The target is the urease accessory protein UreE from Gammaproteobacteria.

Target sequence: MKEFIHKIPVSNAIDATITLTLEQRVKSRLKAQLDNGEDVGIFMQRGGVLEHGDLIETEDNFVVKVVAATELLSSIYTTDPLLLARTCYHLGNRHVELQITQNSIHYRHDHVLDEMVQSFGLDVISEQLPFCPEKGAYTSHSGHHEH

Starting minibinder: QNFNFSGAAERIAQAFYRIIHRARQSGQAPPEPIESLLKAFIRHMEQNGESEEDPRIFAAFLRSEGFDEDADILERLI

Structure prediction before any mutation:
Amino acid sequence: MKEFIHKIPVSNAIDATITLTLEQRVKSRLKAQLDNGEDVGIFMQRGGVLEHGDLIETEDNFVVKVVAATELLSSIYTTDPLLLARTCYHLGNRHVELQITQNSIHYRHDHVLDEMVQSFGLDVISEQLPFCPEKGAYTSHSGHHEH
Amino acid sequence: QNFNFSGAAERIAQAFYRIIHRARQSGQAPPEPIESLLKAFIRHMEQNGESEEDPRIFAAFLRSEGFDEDADILERLI
């Protein structure tokens, strides 16, 4: 079974792809299938995150490109930065994992959260997208109690 | 207004129209946020639309509502 233990920055040759959800990409140890069906093991440093487009390599130079799987997200689009900030505040207050851009907010589809966002006067659109949420202060501090 | 869309495509078009309308009423919106919205619209229509013409239909609607610049941006992205 092929084993991947580190990222590489570039390669001219990509031998296979692997399609992973966020839940899979944040694991330090993962058994998964390449897109060609081959079973592999991925062993990343704790706290490491595989991102879309990352290249990982075996010791014998087999190169795999990581592809972020699409997931069902609720998306909000606005050009009003105060409205975006307020929406992020309320969702964050409920500990919702958010992907945030200059004019959008994305979270895993949830009818209750959708209703709350709609009560702010915003449209919520369901879409299949890769999910790459903001890293929280706590996601980098295992077992820390100073908060 | 007559979008000439059905089902999911109509709901998506209405949502994006409301977003654009709100952005233009709140004062000046920089081109980059509008372009980003229209790219998202195209993506949604590719996933949920019935025809490759749907984005052009929406551009014509934007133009009929007085959003010519936004229609021009959308047409360049198609």

All structures and effects described here are computed predictions, judged at the binding interface, and none has been measured.

## Mutant 1: positions 18, 19 and 40

The binder mutations R18→M, I19→Y and A40→Y give a poorer predicted binder than the starting design, our first reference. In the reference, R18 forms a salt bridge with target D123, while I19 and A40 meet target Y77 from the first and second helices. The mutant cannot be placed reliably. Lost charge pairing or crowding around Y77 could be responsible.

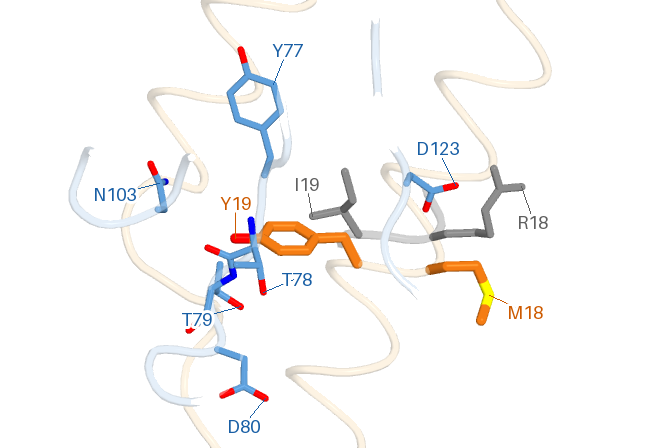
I19→Y and R18→M overlaid on the reference pose near Y77, T79 and D123, with old side chains gray, new ones orange and target residues blue. These views use one predicted model apiece and draw its polar contacts as dashes; the discussion ignores those that don't recur across predictions.

## Mutant 2: positions 15, 28 and 33

With A15→I, Q28→H and P33→A, the design is a far better predicted binder and becomes the reference. I15 touches target D123 and I125 as alanine did, but offers more nonpolar surface. In the loop, where Q28 had no stable partner, H28 lies against target T79, D80 and P81 and makes a backbone hydrogen bond with T79. A33 retains proline's contact with T79. The new loop contacts are a plausible explanation, though no mutation is tested alone.

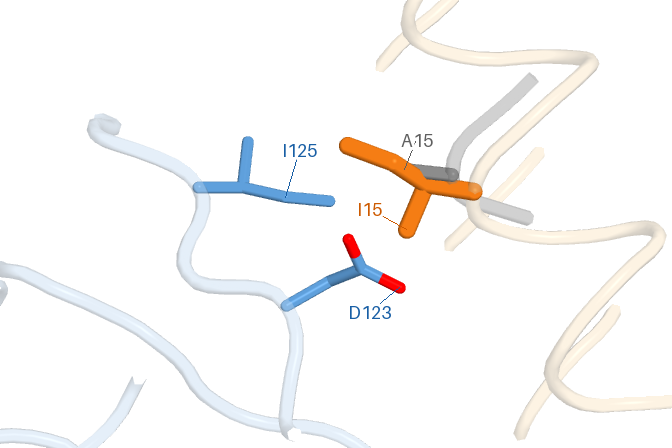
A15→I beside target D123 and I125.

## Mutant 3: position 19

I19→M makes a poorer predicted binder. Methionine still touches target Y77, but the binder's F16 no longer does. The branched, less flexible isoleucine may hold this hydrophobic cluster together better.

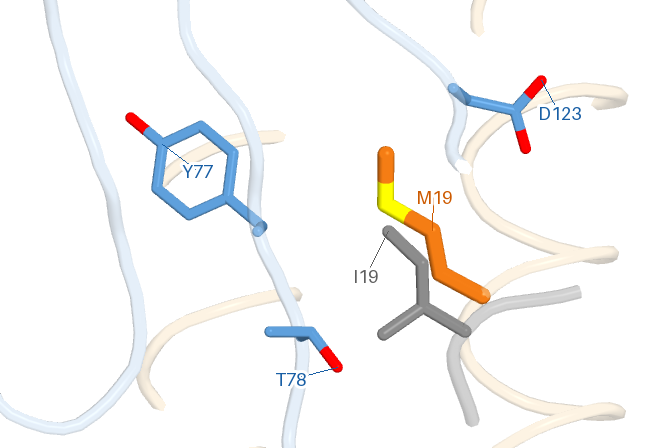
I19→M with target Y77, T78 and D123.

## Mutant 4: positions 24, 55 and 68

Combining R24→H, P55→A and D68→S yields a better predicted binder, and all three are carried forward. These positions, in the first, third and fourth helices, have no lasting contact with the target before or after, so contacts do not explain the gain.

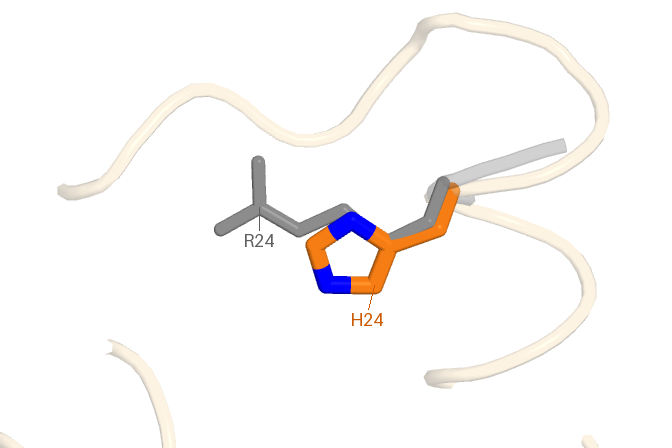
R24→H, with no target residue near enough to draw.

## Mutant 5: position 22

R22→Y leaves predicted binding about the same, and the reference keeps arginine. R22, in the first helix, hydrogen-bonds to the backbone of target G121. Tyrosine instead rests against target D80 and hydrogen-bonds to it. Either the exchange is even or neither interaction contributes much.

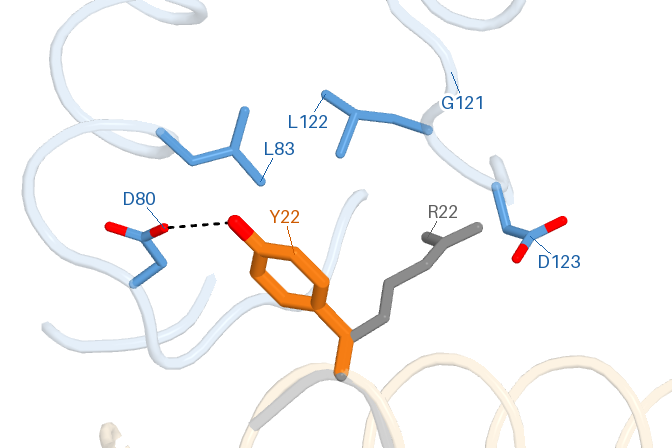
R22→Y among target D80, L83, G121, L122 and D123.

## Mutant 6: position 19

The I19→K mutant is a far poorer predicted binder. Lysine keeps the contact with target Y77 and adds a hydrogen bond to its backbone, while binder S36 and L37 gain contacts with target N103 and Y77, respectively. More contacts need not mean a better interface: the cost of taking a charge out of water and into a nonpolar cluster probably outweighs them.

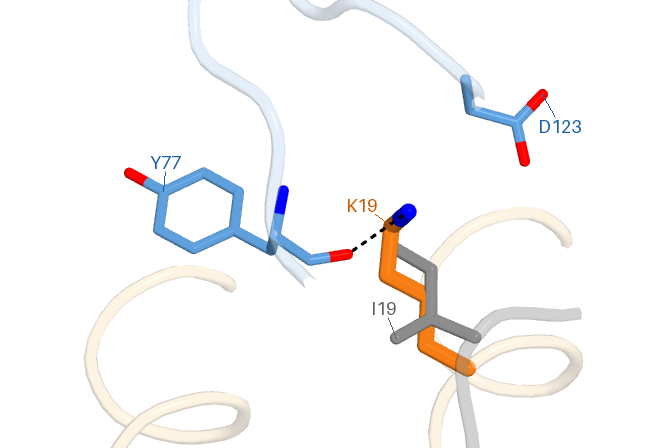
I19→K beside target Y77 and D123.

## Mutant 7: position 16

F16→W produces a better predicted binder, which becomes the reference. Like phenylalanine, tryptophan reaches from the first helix to target Y77 and I125, and its larger ring system probably covers them more fully. In the second helix, L37 picks up contact with Y77 and Q47 with target Q128.

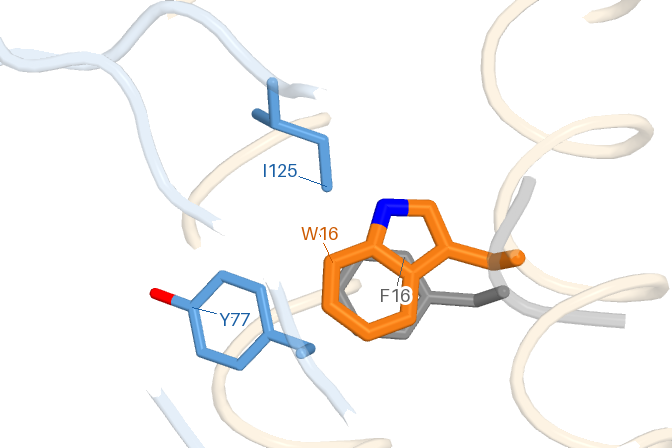
F16→W against target Y77 and I125.

## Mutant 8: position 33

After A33→Y, predicted binding is essentially unchanged, so alanine stays. Tyrosine preserves the contact with target T79 and extends to target Q102, forming a hydrogen bond. There seems to be room here, but little reward for filling it.

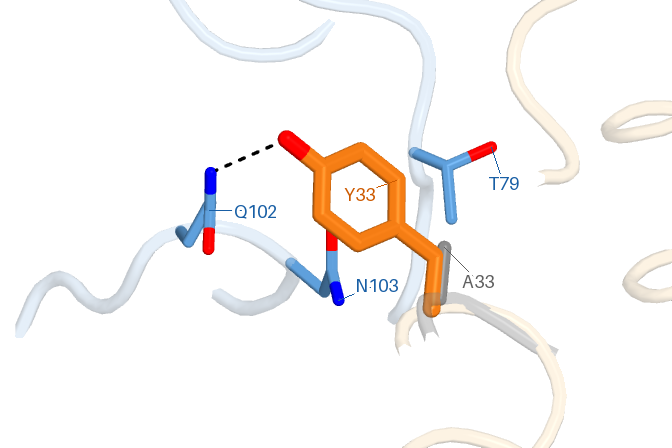
A33→Y near target T79, Q102 and N103.

## Mutant 9: positions 16, 28 and 36

Together, W16→F, H28→E and S36→A make a poorer predicted binder. F16 still meets target Y77 and I125, but reverses the gain of mutant 7. E28 keeps the backbone hydrogen bond and contact with target T79 while losing D80 and P81, perhaps because D80 repels another acid. Position 36 only grazes target N103 either way.

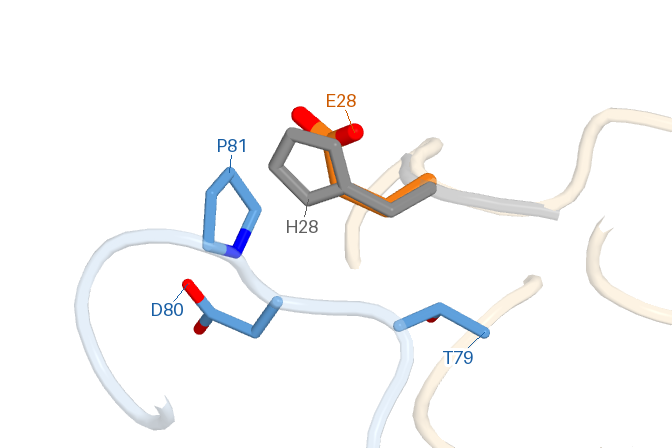
H28→E beside target T79, D80 and P81.

## Mutant 10: positions 23, 28 and 44

A poorer predicted binder results from A23→H, H28→L and H44→Q. H23 adds a hydrogen bond to alanine's contact with target T79, and Q44 touches target I125 as histidine did. L28, however, has no stable hold on target T79, D80 or P81, and binder L37 loses target Y77. The detached loop is a likely cause, though it is not isolated.

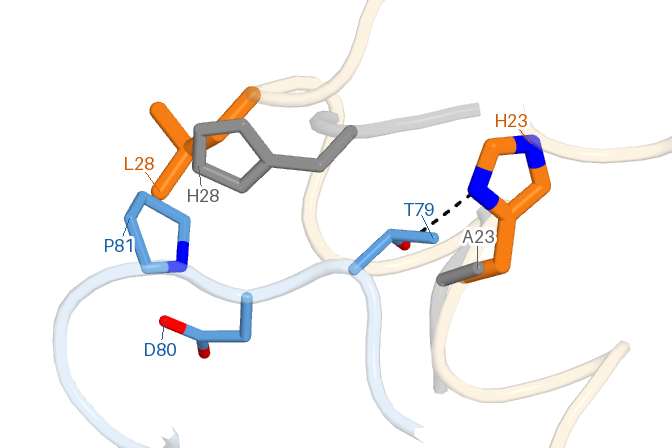
H28→L and A23→H near target T79, D80 and P81.

## Mutant 11: positions 18, 33 and 37

The mutant carrying R18→K, A33→L and L37→E is a far poorer predicted binder. It has no dependable docked structure, so we reason from the reference, where R18 pairs with target D123, A33 touches T79, and L37 covers Y77 and T79. Lysine conserves the charge, and position 33 has accepted a large residue before. Suspicion therefore falls on glutamate, a charge in place of a hydrophobic contact.

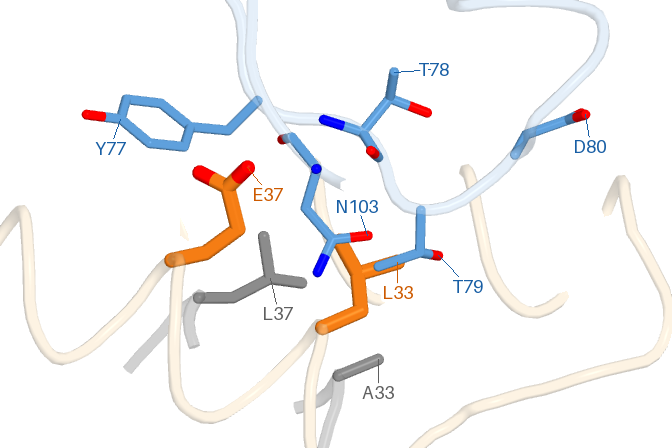
L37→E and A33→L overlaid on the reference pose near target Y77, T79 and N103.

## Mutant 12: position 43

R43→W gives a poorer predicted binder. From the second helix, arginine hydrogen-bonds to target Y77, forms a salt bridge with E127 and leans on L129. Tryptophan keeps L129 and finds a hydrogen bond to the backbone of target Q128, which apparently cannot replace the two lost polar interactions.

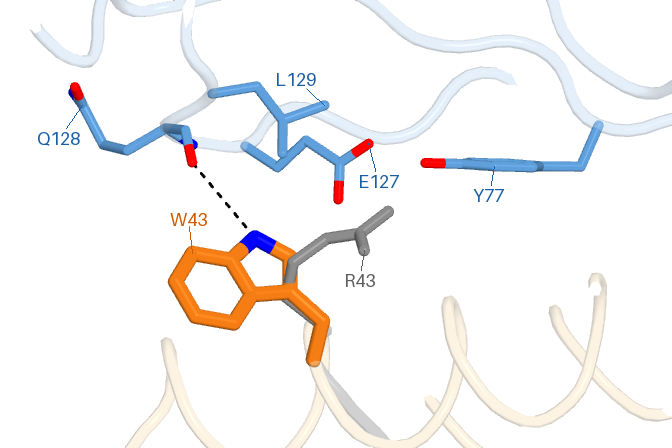
R43→W with target Y77, E127, Q128 and L129.

## Mutant 13: positions 15, 23 and 43

With I15→L, A23→R and R43→K, we get a far poorer predicted binder. Its placement is too uncertain to assign contacts. Leucine changes the shape presented to target D123 and I125, arginine adds bulk and charge beside T79, and lysine may be unable to span Y77 and E127. Any of these could contribute.

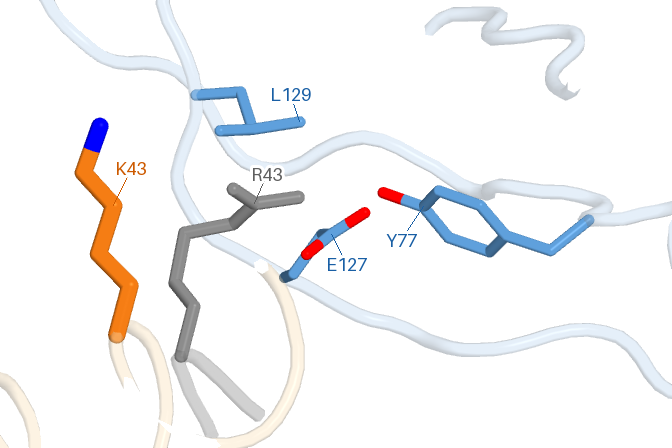
R43→K overlaid on the reference pose near target Y77, E127 and L129.

## Mutant 14: positions 18, 19 and 37

R18→K, I19→F and L37→W also make a far poorer predicted binder. K18 retains the salt bridge with target D123. F19 extends beyond target Y77 to D123 and I125, while W37 adds T78 and N103 to leucine's partners and hydrogen-bonds to the N103 backbone.

Their binder neighbours shift, however: I15 loses D123, A23 loses T79, and R22 trades its bond to G121 for a salt bridge with D123. Two bulkier rings around Y77 may disturb the fit of the first helix.

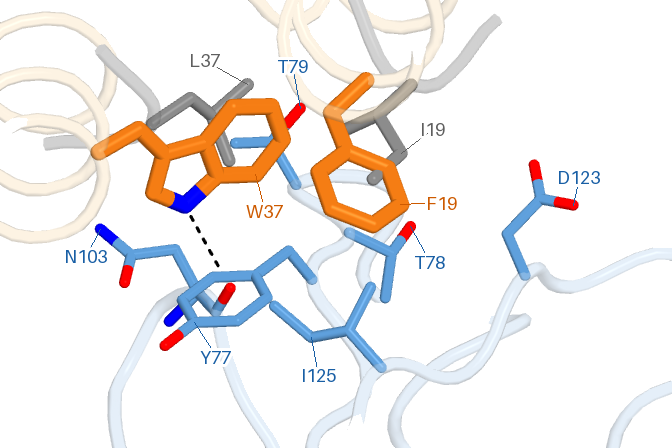
L37→W and I19→F among target Y77, T78, T79, N103, D123 and I125.

## Mutant 15: position 25

Q25→E makes no appreciable difference to predicted binding and is not kept. Neither side chain at this first-helix position steadily engages the target, so the added charge probably stays in solvent.

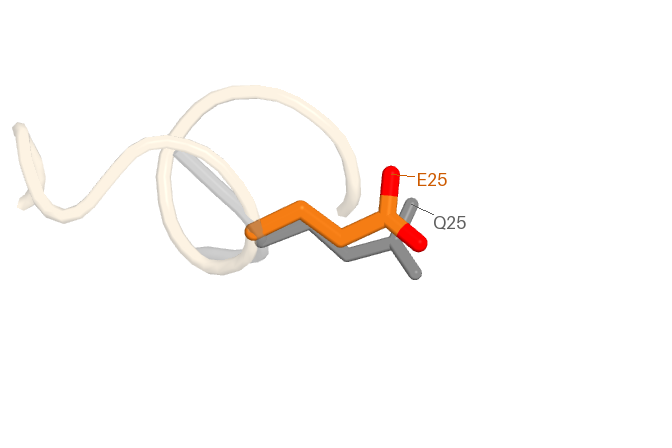
Q25→E, with no target residue near enough to draw.

## Mutant 16: positions 16, 22 and 43

The combination W16→L, R22→Q and R43→K is a far poorer predicted binder. L16 keeps target Y77 but loses I125, and Q22 loses the bond to G121. K43 touches target L129 and P130 without arginine's bonds to Y77 and E127.

The binder shifts position, and its A23 and H28 let go of T79. New contacts from binder I12, S36 and H44, to target I125, N103 and E127 respectively, do not compensate. Given mutants 5, 7 and 12, positions 16 and 43 are the likelier causes.

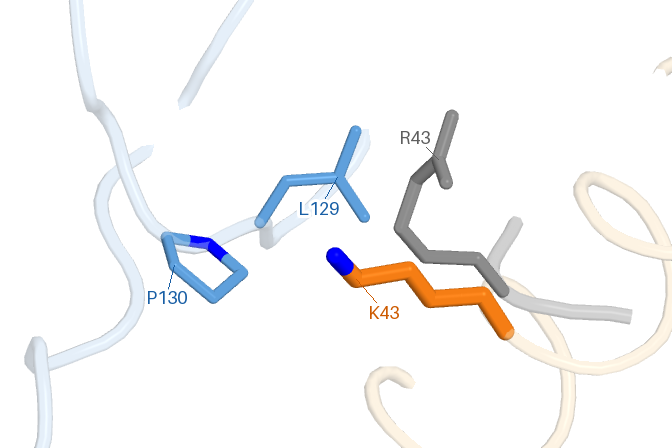
R43→K near target L129 and P130, with the reference binder overlaid on the new pose.

## Mutant 17: positions 15, 22 and 60

I15→T, R22→N and A60→E give a comparable predicted binder, and the reference stands. Threonine, branched like isoleucine, still touches target D123 and I125. N22 gives up the bond to target G121, and position 60, in the third helix, makes no stable contact either way. As with mutant 5, the G121 bond appears dispensable.

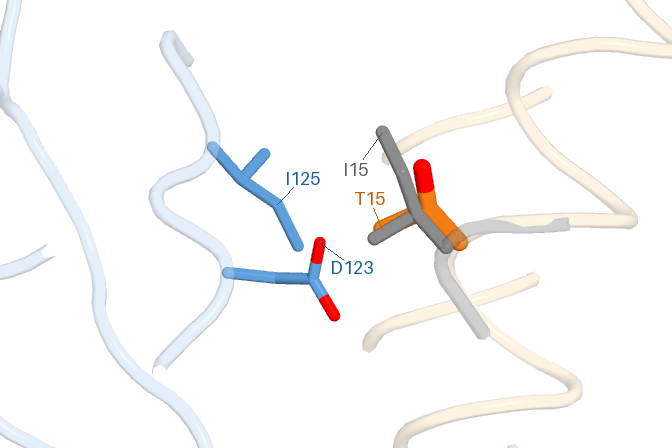
I15→T beside target D123 and I125.

## Mutant 18: positions 23, 33 and 43

A23→K, A33→R and R43→L lead to a far poorer predicted binder. No trustworthy complex emerges. Long, positive side chains replace both alanines beside target T79, and leucine cannot form arginine's polar bonds to Y77 and E127. Their separate effects are unknown.

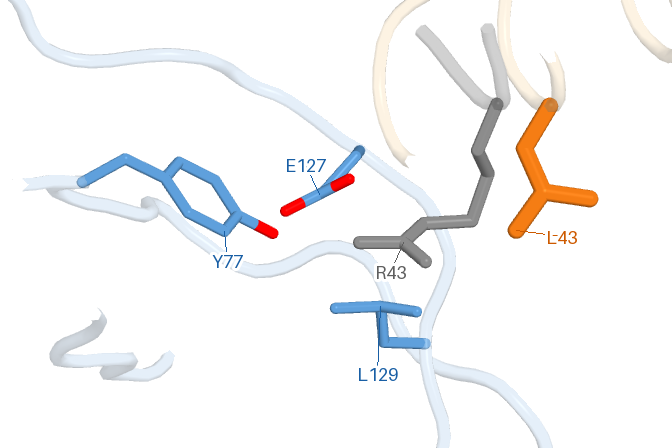
R43→L overlaid on the reference pose near target Y77, E127 and L129.

## What the target wants

The best design is mutant 7, a far better predicted binder than the start, with a confidently modelled interface. It carries A15→I, F16→W, R24→H, Q28→H, P33→A, P55→A and D68→S.

Final sequence: QNFNFSGAAERIAQIWYRIIHRAHQSGHAPPEAIESLLKAFIRHMEQNGESEEDARIFAAFLRSEGFSEDADILERLI

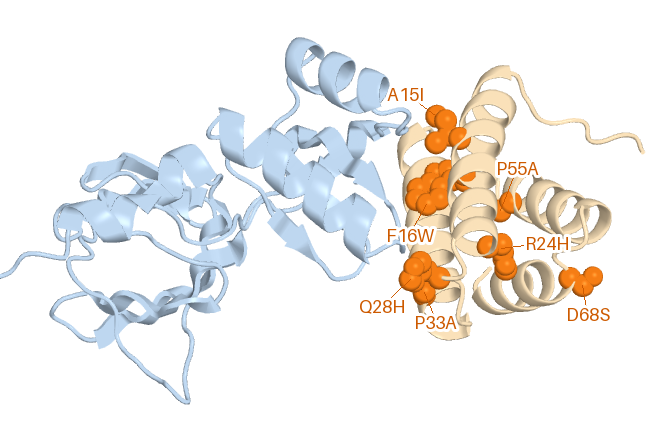
The final complex, with the target pale blue, the binder pale orange and side chains that differ from the start as orange spheres.

The predictions favor a fitted, largely nonpolar cluster over target Y77 and I125, formed by binder I15, W16, I19, L37, A40 and H44. Single mutations support tryptophan over phenylalanine at 16, and isoleucine over methionine or lysine at 19. Position 15 appears to accept threonine too.

Around this cluster, they favor arginine at 43, linking target Y77 and E127, and, on evidence from combined mutations, histidine at 28 against target T79, D80 and P81. Binder R18 pairs with target D123, though its importance is never tested alone. Alanine suffices at 23 and 33 beside T79, while positions 22, 25 and 33 tolerate the single substitutions tried.

The predictions argue against charge inside the cluster, against replacing R43 and, less firmly, against adding several bulky rings around Y77 or long, positive side chains beside T79. An extra hydrogen bond or contact is not in itself a reason to expect tighter binding.